Interviewer: What surface does the nanobody cover on this target, a CHC2-type zinc finger domain-containing protein?

Designer: A patch of loops and short strands, rich in basic and aromatic side chains, with helices alongside. All structures and binding outcomes here are computed, with no measured affinities behind them.

Interviewer: The target sequence is MTKEEIKDLYSMKDILERYRLPQPNRAGFICCPFHKEKTASMKIYKKDFNCFGCGANGDIFTFVMLMDGISFKEAYAALGGDYENSFSARLKIYQAQKKREMKRKTEEKLKRKRELNYLLMDVYRKWLDRLEPLSDAWADTYNALQYQEYLWELLNDPEECYEAIK

The starting nanobody is EVQLVESGGGLVQAGGSLRLSCAASGFSIDDYDMYWYRQAPGKEREWVAAILTDGGTEYADSVKGRFTISRDNSKNTVYLQMNSLKPEDTAVYYCNVDFEDEDTSAISYWGQGTQVTVSS

Predicted structure:
């Protein structure tokens, strides 16, 4: 299994369970296992961690390396050996890869639509400066600009932007 | 573009109060957990408070009962009300949001910070 495939199988939550460590609190923190502390200072992300108390940080492999005192090669073998060649592990990896590709394509489309939107607003604003105020051409340009400004709000709204591009 | 801009810091006497603001742009604050951190000179950055998407709040033990995090979604702004300030609260205060999903690394955004100085 590749490094990327192993990362698709395991979250930091899964790694914490492997070591029988507590799950993060509601703010996303645990007490760092790599230095002595009473205050939870290690932030747990889905695939990464960062201890603000001691500076330990990295991905799931780094966590295993630090917990067990082992090399990357040994951590890779340990994590890869648990789920190697199972059908459900391969299916999970395939599904994660397809989801990532679809998300990448969607983000590229959103970027292109934002670029066009910005360009059109710039063009229409410049044309409004040159057209006879309240002429038919001015009014058409003004209305087009209003639509582009509305579209800008949609394309830059985290809740609506992905719907706005389809 | 995601941006966070902190303000409201200053010099205050011990026992005093300050209200910090974090103006966010490029995303809606009600969709993400929002955090305050602080960093004193020569020390590591430490978490202070969080306001979660469901409106729940969490605090570090060192500030619990003295600090209150809140938000105003109409202004896209997160606040930190700091009461009963102590000299040990002296730090640069940072606003933070993390963007993450199920299968990629988190992307952290930080403001430039606002200085809070508590004199004895």

Numbering is sequential along each chain, with no antibody scheme. Each mutant is made from, and compared with, the best design so far, our baseline. Does D103Y, in CDR3, bind more or less avidly?

Designer: More avidly, by prediction. The aspartate only grazes the target's helical residues A96, K99 and R100, while tyrosine rests against all three. Its ring probably suits alanine's methyl and the hydrocarbon stems of the basic side chains. Y103 joins the baseline.

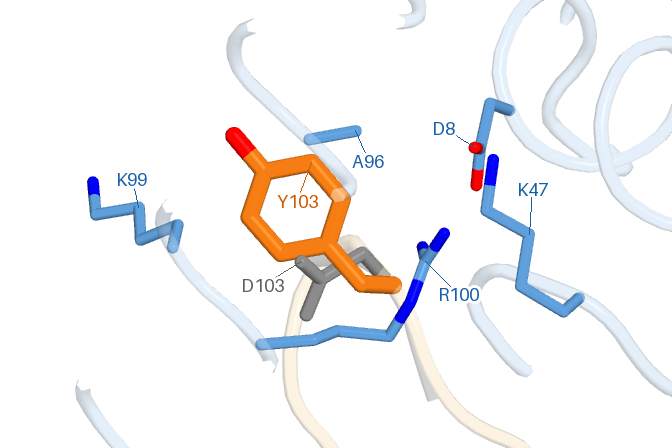
D103Y beside target A96, K99 and R100, with the old side chain gray, the new one orange and target residues blue. Each close-up shows one of several predicted models, with close polar atoms joined by dashes; the discussion ignores those that don't recur across predictions.

Interviewer: What would you anticipate from L52F, in CDR2?

Designer: A predicted improvement, so we keep it. Leucine contacts target R26, and phenylalanine covers A27 too. That broader cover seems to outweigh what the binder gives up: Y35's hydrogen bond to the A27 backbone, and E58's salt bridge to R26 and contact with A27.

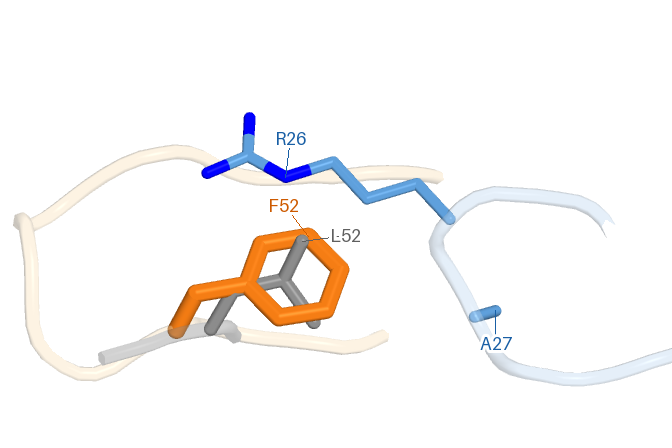
L52F with target R26 and A27.

Interviewer: Does F52E in the binder do anything?

Designer: Yes, it sharply weakens predicted binding. No reliable pose emerges. Glutamate might seem a partner for target R26, but this position apparently needs nonpolar packing, and binder D54 already pairs with that arginine.

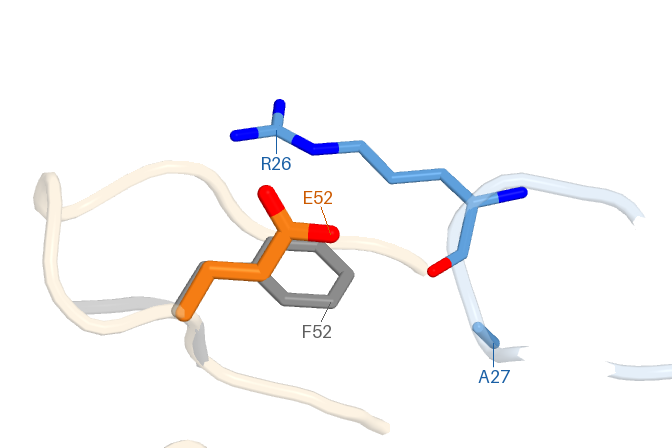
F52E laid onto the earlier pose, near target R26 and A27.

Interviewer: Which way does binding move with Y35L in CDR1 and D98S in CDR3?

Designer: Steeply downward in the model, with no convincing placement. Y35 touches target A27 and hydrogen-bonds to K43, while D98 salt-bridges K43 and lies against Y45. Both polar links to the lysine are removed together, so neither swap can be singled out.

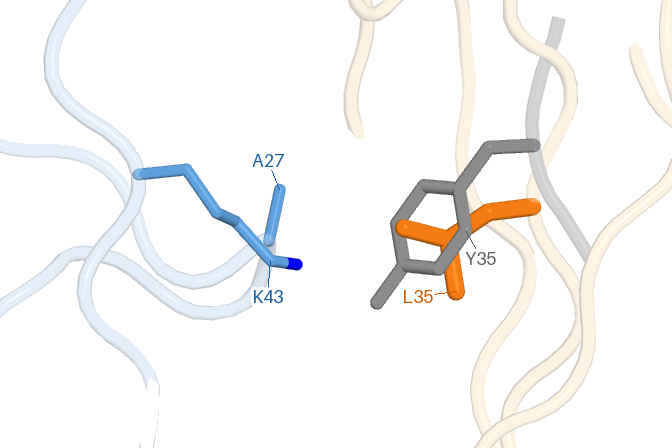
Y35L with target A27 and K43.

Interviewer: Is F52Y with D98Y an upgrade?

Designer: No, a large predicted downgrade, and the pose is uncertain. One swap adds a hydroxyl to the ring covering target R26 and A27. The other replaces K43's acidic partner with a bulky neutral group. Either could be responsible.

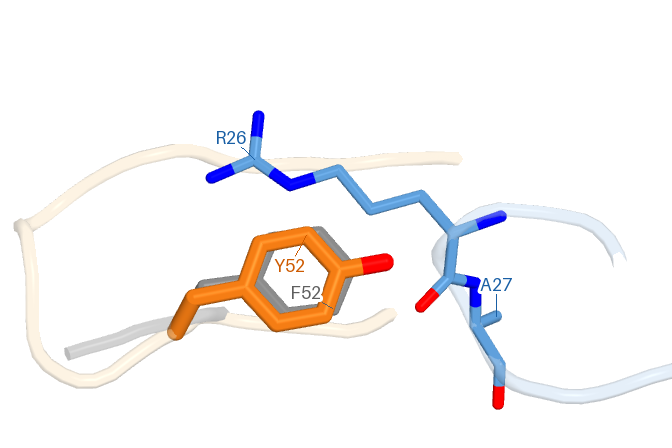
F52Y with target R26 and A27.

Interviewer: Does Y35N with A106V, in CDR3, bind more or less avidly?

Designer: More avidly, the model says. Valine retains alanine's contact with target Y45 and its backbone hydrogen bond to D48, and adds packing against D48. Asparagine merely brushes K43, giving up tyrosine's contacts, and binder S105 loses its hydrogen bond to D48. A snugger valine is plausible, but the credit belongs to the pair, and both enter the baseline.

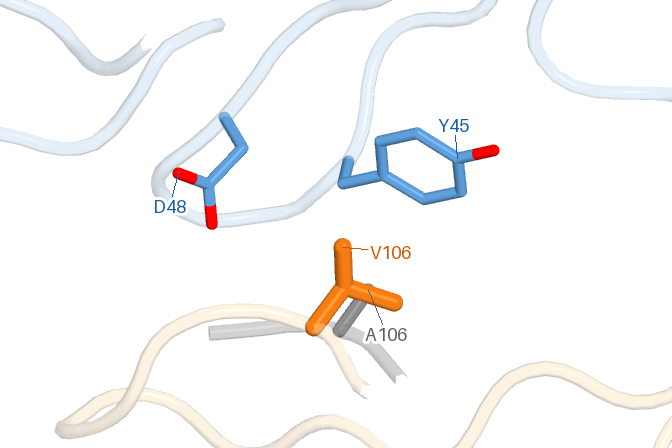
A106V with target Y45 and D48.

Interviewer: What do you expect from Y103W with S105D, both in CDR3?

Designer: A predicted decline. Tryptophan covers target A96, K99 and R100, where tyrosine now covers just the first two. Aspartate gains a salt bridge to K7 but presses against the acidic D48, which serine only skims. That repulsion may be the cost, though binder S28 also loses a hydrogen bond to target E159.

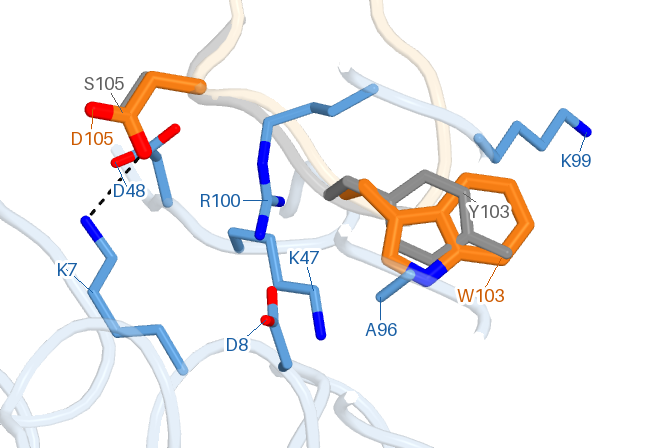
Y103W and S105D with target K7, D48, A96, K99 and R100.

Interviewer: Does F52W with D101Q, in CDR3, change anything?

Designer: Yes, modelled binding is much weaker. Tryptophan contacts target R26 but not A27, and glutamine finds no lasting partner in place of the salt bridge to K103. The pose shifts, pulling binder E44 off the target's F52 and bringing binder E102 near the like-charged D8. Extra bulk, lost charge or both could be at fault.

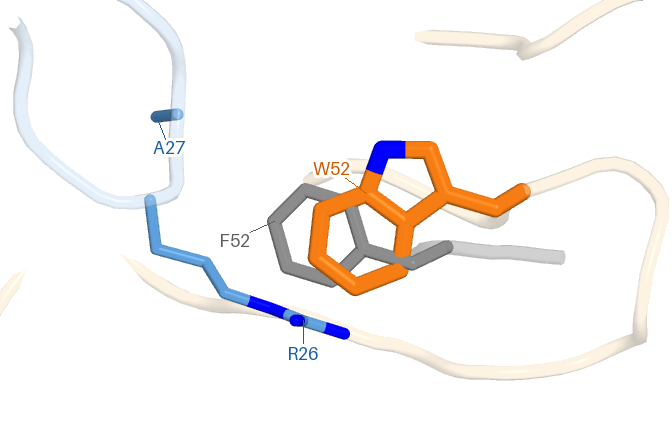
F52W with target R26 and A27.

Interviewer: Which direction does V106F take us?

Designer: Far downward, by prediction. Phenylalanine still meets target Y45 and D48, but the backbone hydrogen bond to D48 disappears. Binder E100 and E102 also lose contacts with target K46 and K47, respectively. I infer that the rigid ring pushes CDR3 out of place.

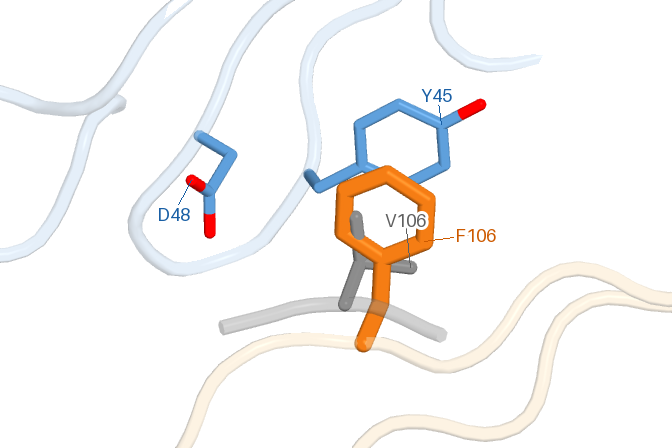
V106F with target Y45 and D48.

Interviewer: Is D30H, in CDR1, an upgrade?

Designer: More of a predicted sidegrade, so the baseline stands. Histidine removes a like-charge encounter with target E159, touches P158 and hydrogen-bonds to the N156 backbone. These contacts look favorable and don't explain the flat result.

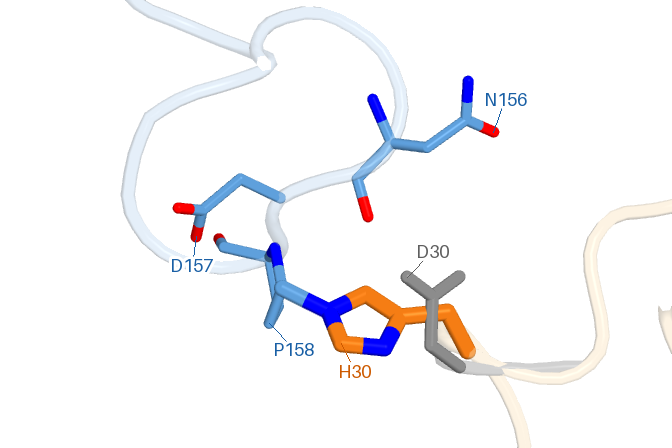
D30H near target N156, D157 and P158, with the old binder laid onto the new pose.

Interviewer: Does E58D, in CDR2, bind more or less avidly?

Designer: About equally in the model, and it isn't kept. Glutamate leans on target R26, while the shorter aspartate just grazes A27. With its salt bridge already gone, this position probably contributes little.

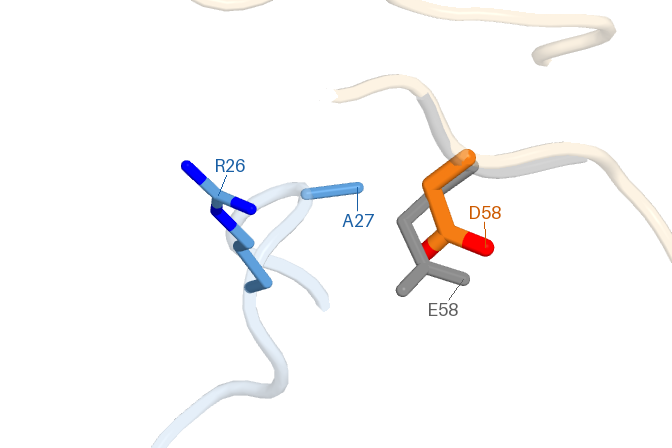
E58D with target R26 and A27.

Interviewer: What would you anticipate from E100R with S105P, both in CDR3?

Designer: A severe predicted decline, without a dependable pose. E100 lies against target Y45 and K46 and hydrogen-bonds to the K46 backbone, so arginine reverses the charge beside a lysine. Proline replaces a serine that hardly contacts the target, but it could constrain the loop.

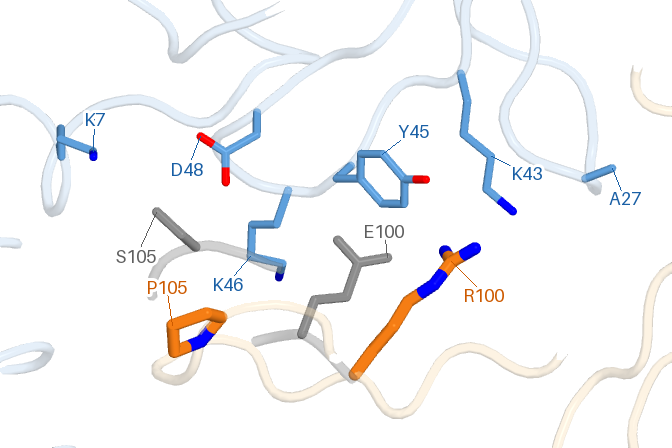
E100R and S105P with target K7, Y45, K46 and D48.

Interviewer: Does V106R do anything?

Designer: Not really, it's predicted to be neutral, and valine stays. Arginine keeps the target Y45 contact and salt-bridges D48. Against that, the backbone hydrogen bonds with target D48 and K47 go, and binder E100 comes close to D48's like charge. Flexibility and charge pairing may let arginine compensate where phenylalanine cannot.

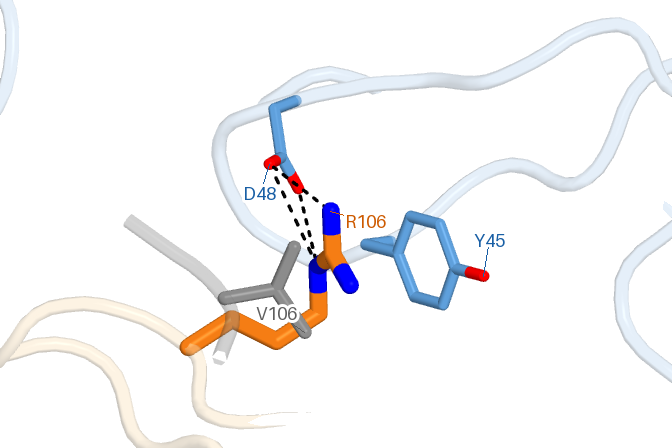
V106R with target Y45 and D48.

Interviewer: Where does binding go with E102D and S105P, in CDR3?

Designer: It stays roughly flat in the model, leaving the baseline unchanged. Position 102 trades a backbone hydrogen bond with target K47 for packing on K47 and R100 and a salt bridge to R100, but approaches the acidic D8. Proline only skims D48. Its being tolerated here points toward E100R in the earlier pair, without proving it.

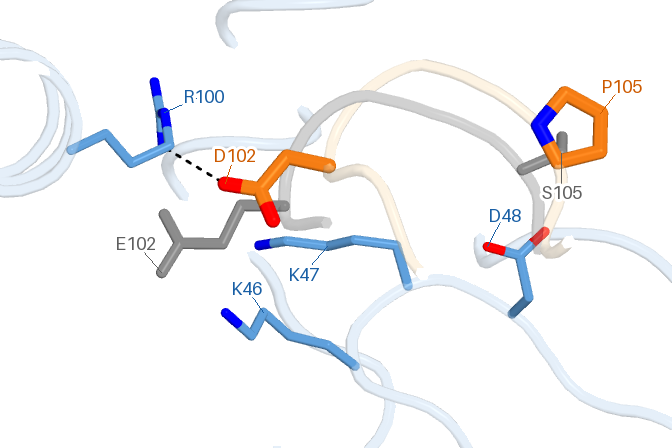
E102D and S105P near target K47, D48 and R100, with the old binder laid onto the new pose.

Interviewer: Is D98L with E100Q an upgrade?

Designer: No, a major predicted downgrade, with no trustworthy pose. Leucine cannot salt-bridge target K43, and glutamine keeps glutamate's shape but loses its charge beside K46. This basic patch probably needs at least one of those acids.

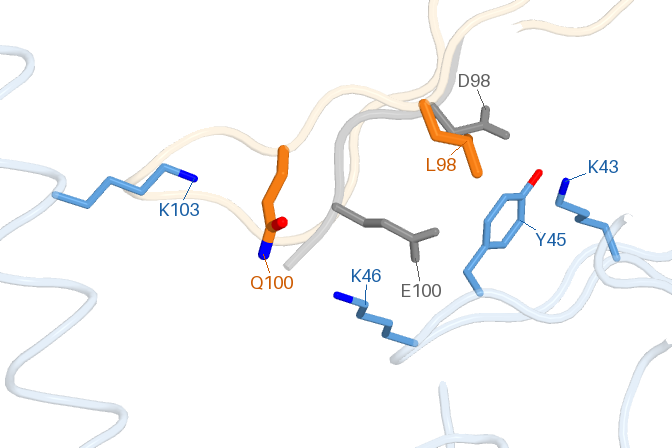
D98L and E100Q laid onto the earlier pose, near target K43, Y45 and K46.

Interviewer: Does F27A, in CDR1, bind more or less avidly?

Designer: About equally, by prediction, so it isn't adopted. The ring only brushes target P158, and alanine makes no lasting contact, so there seems little to lose. Binder E44 also leaves the target's F52 at no evident cost.

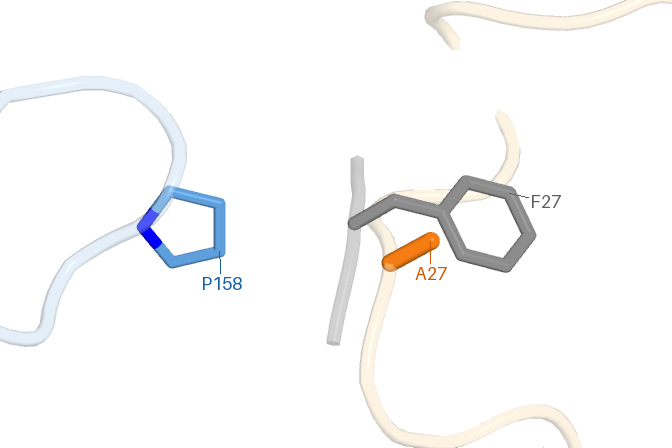
F27A with target P158.

Interviewer: Which design comes out best overall?

Designer: The one carrying Y35N, L52F, D103Y and A106V. It has a confidently modelled interface and is predicted to bind far better than the start.

Its sequence is EVQLVESGGGLVQAGGSLRLSCAASGFSIDDYDMNWYRQAPGKEREWVAAIFTDGGTEYADSVKGRFTISRDNSKNTVYLQMNSLKPEDTAVYYCNVDFEDEYTSVISYWGQGTQVTVSS

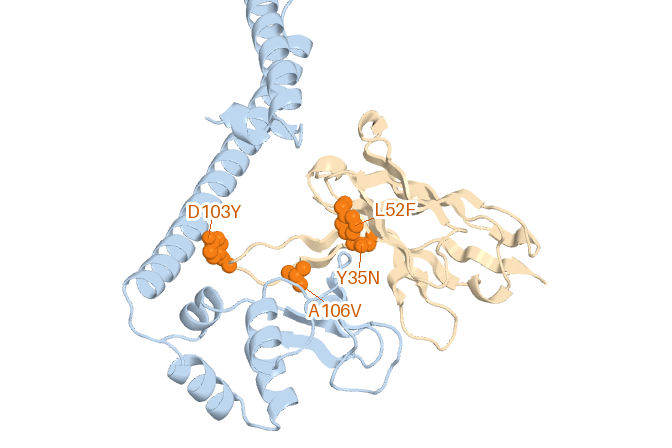
The final complex, with the target pale blue, the binder pale orange and the changed side chains as orange spheres.

Interviewer: So what does this target want from a binder?

Designer: The predictions favor packing surfaces flanked by acids: binder F52 over target R26 and A27, Y103 along target A96 and K99, and a compact V106 against target Y45 and D48, alongside N35. Framework Y37, W47 and W110 cover the target's F29 and F52, though they go untested.

They also favor keeping binder D98, E100 and D101 facing target K43, K46 and K103, although these acids are only ever changed in paired swaps. Binder D54, also untested, pairs with R26. Positions 27, 30 and 58 tolerate the swaps tried. Avoid glutamate at binder position 52, phenylalanine at 106 and, more tentatively, a larger ring at 52 or an acid crowding target D48.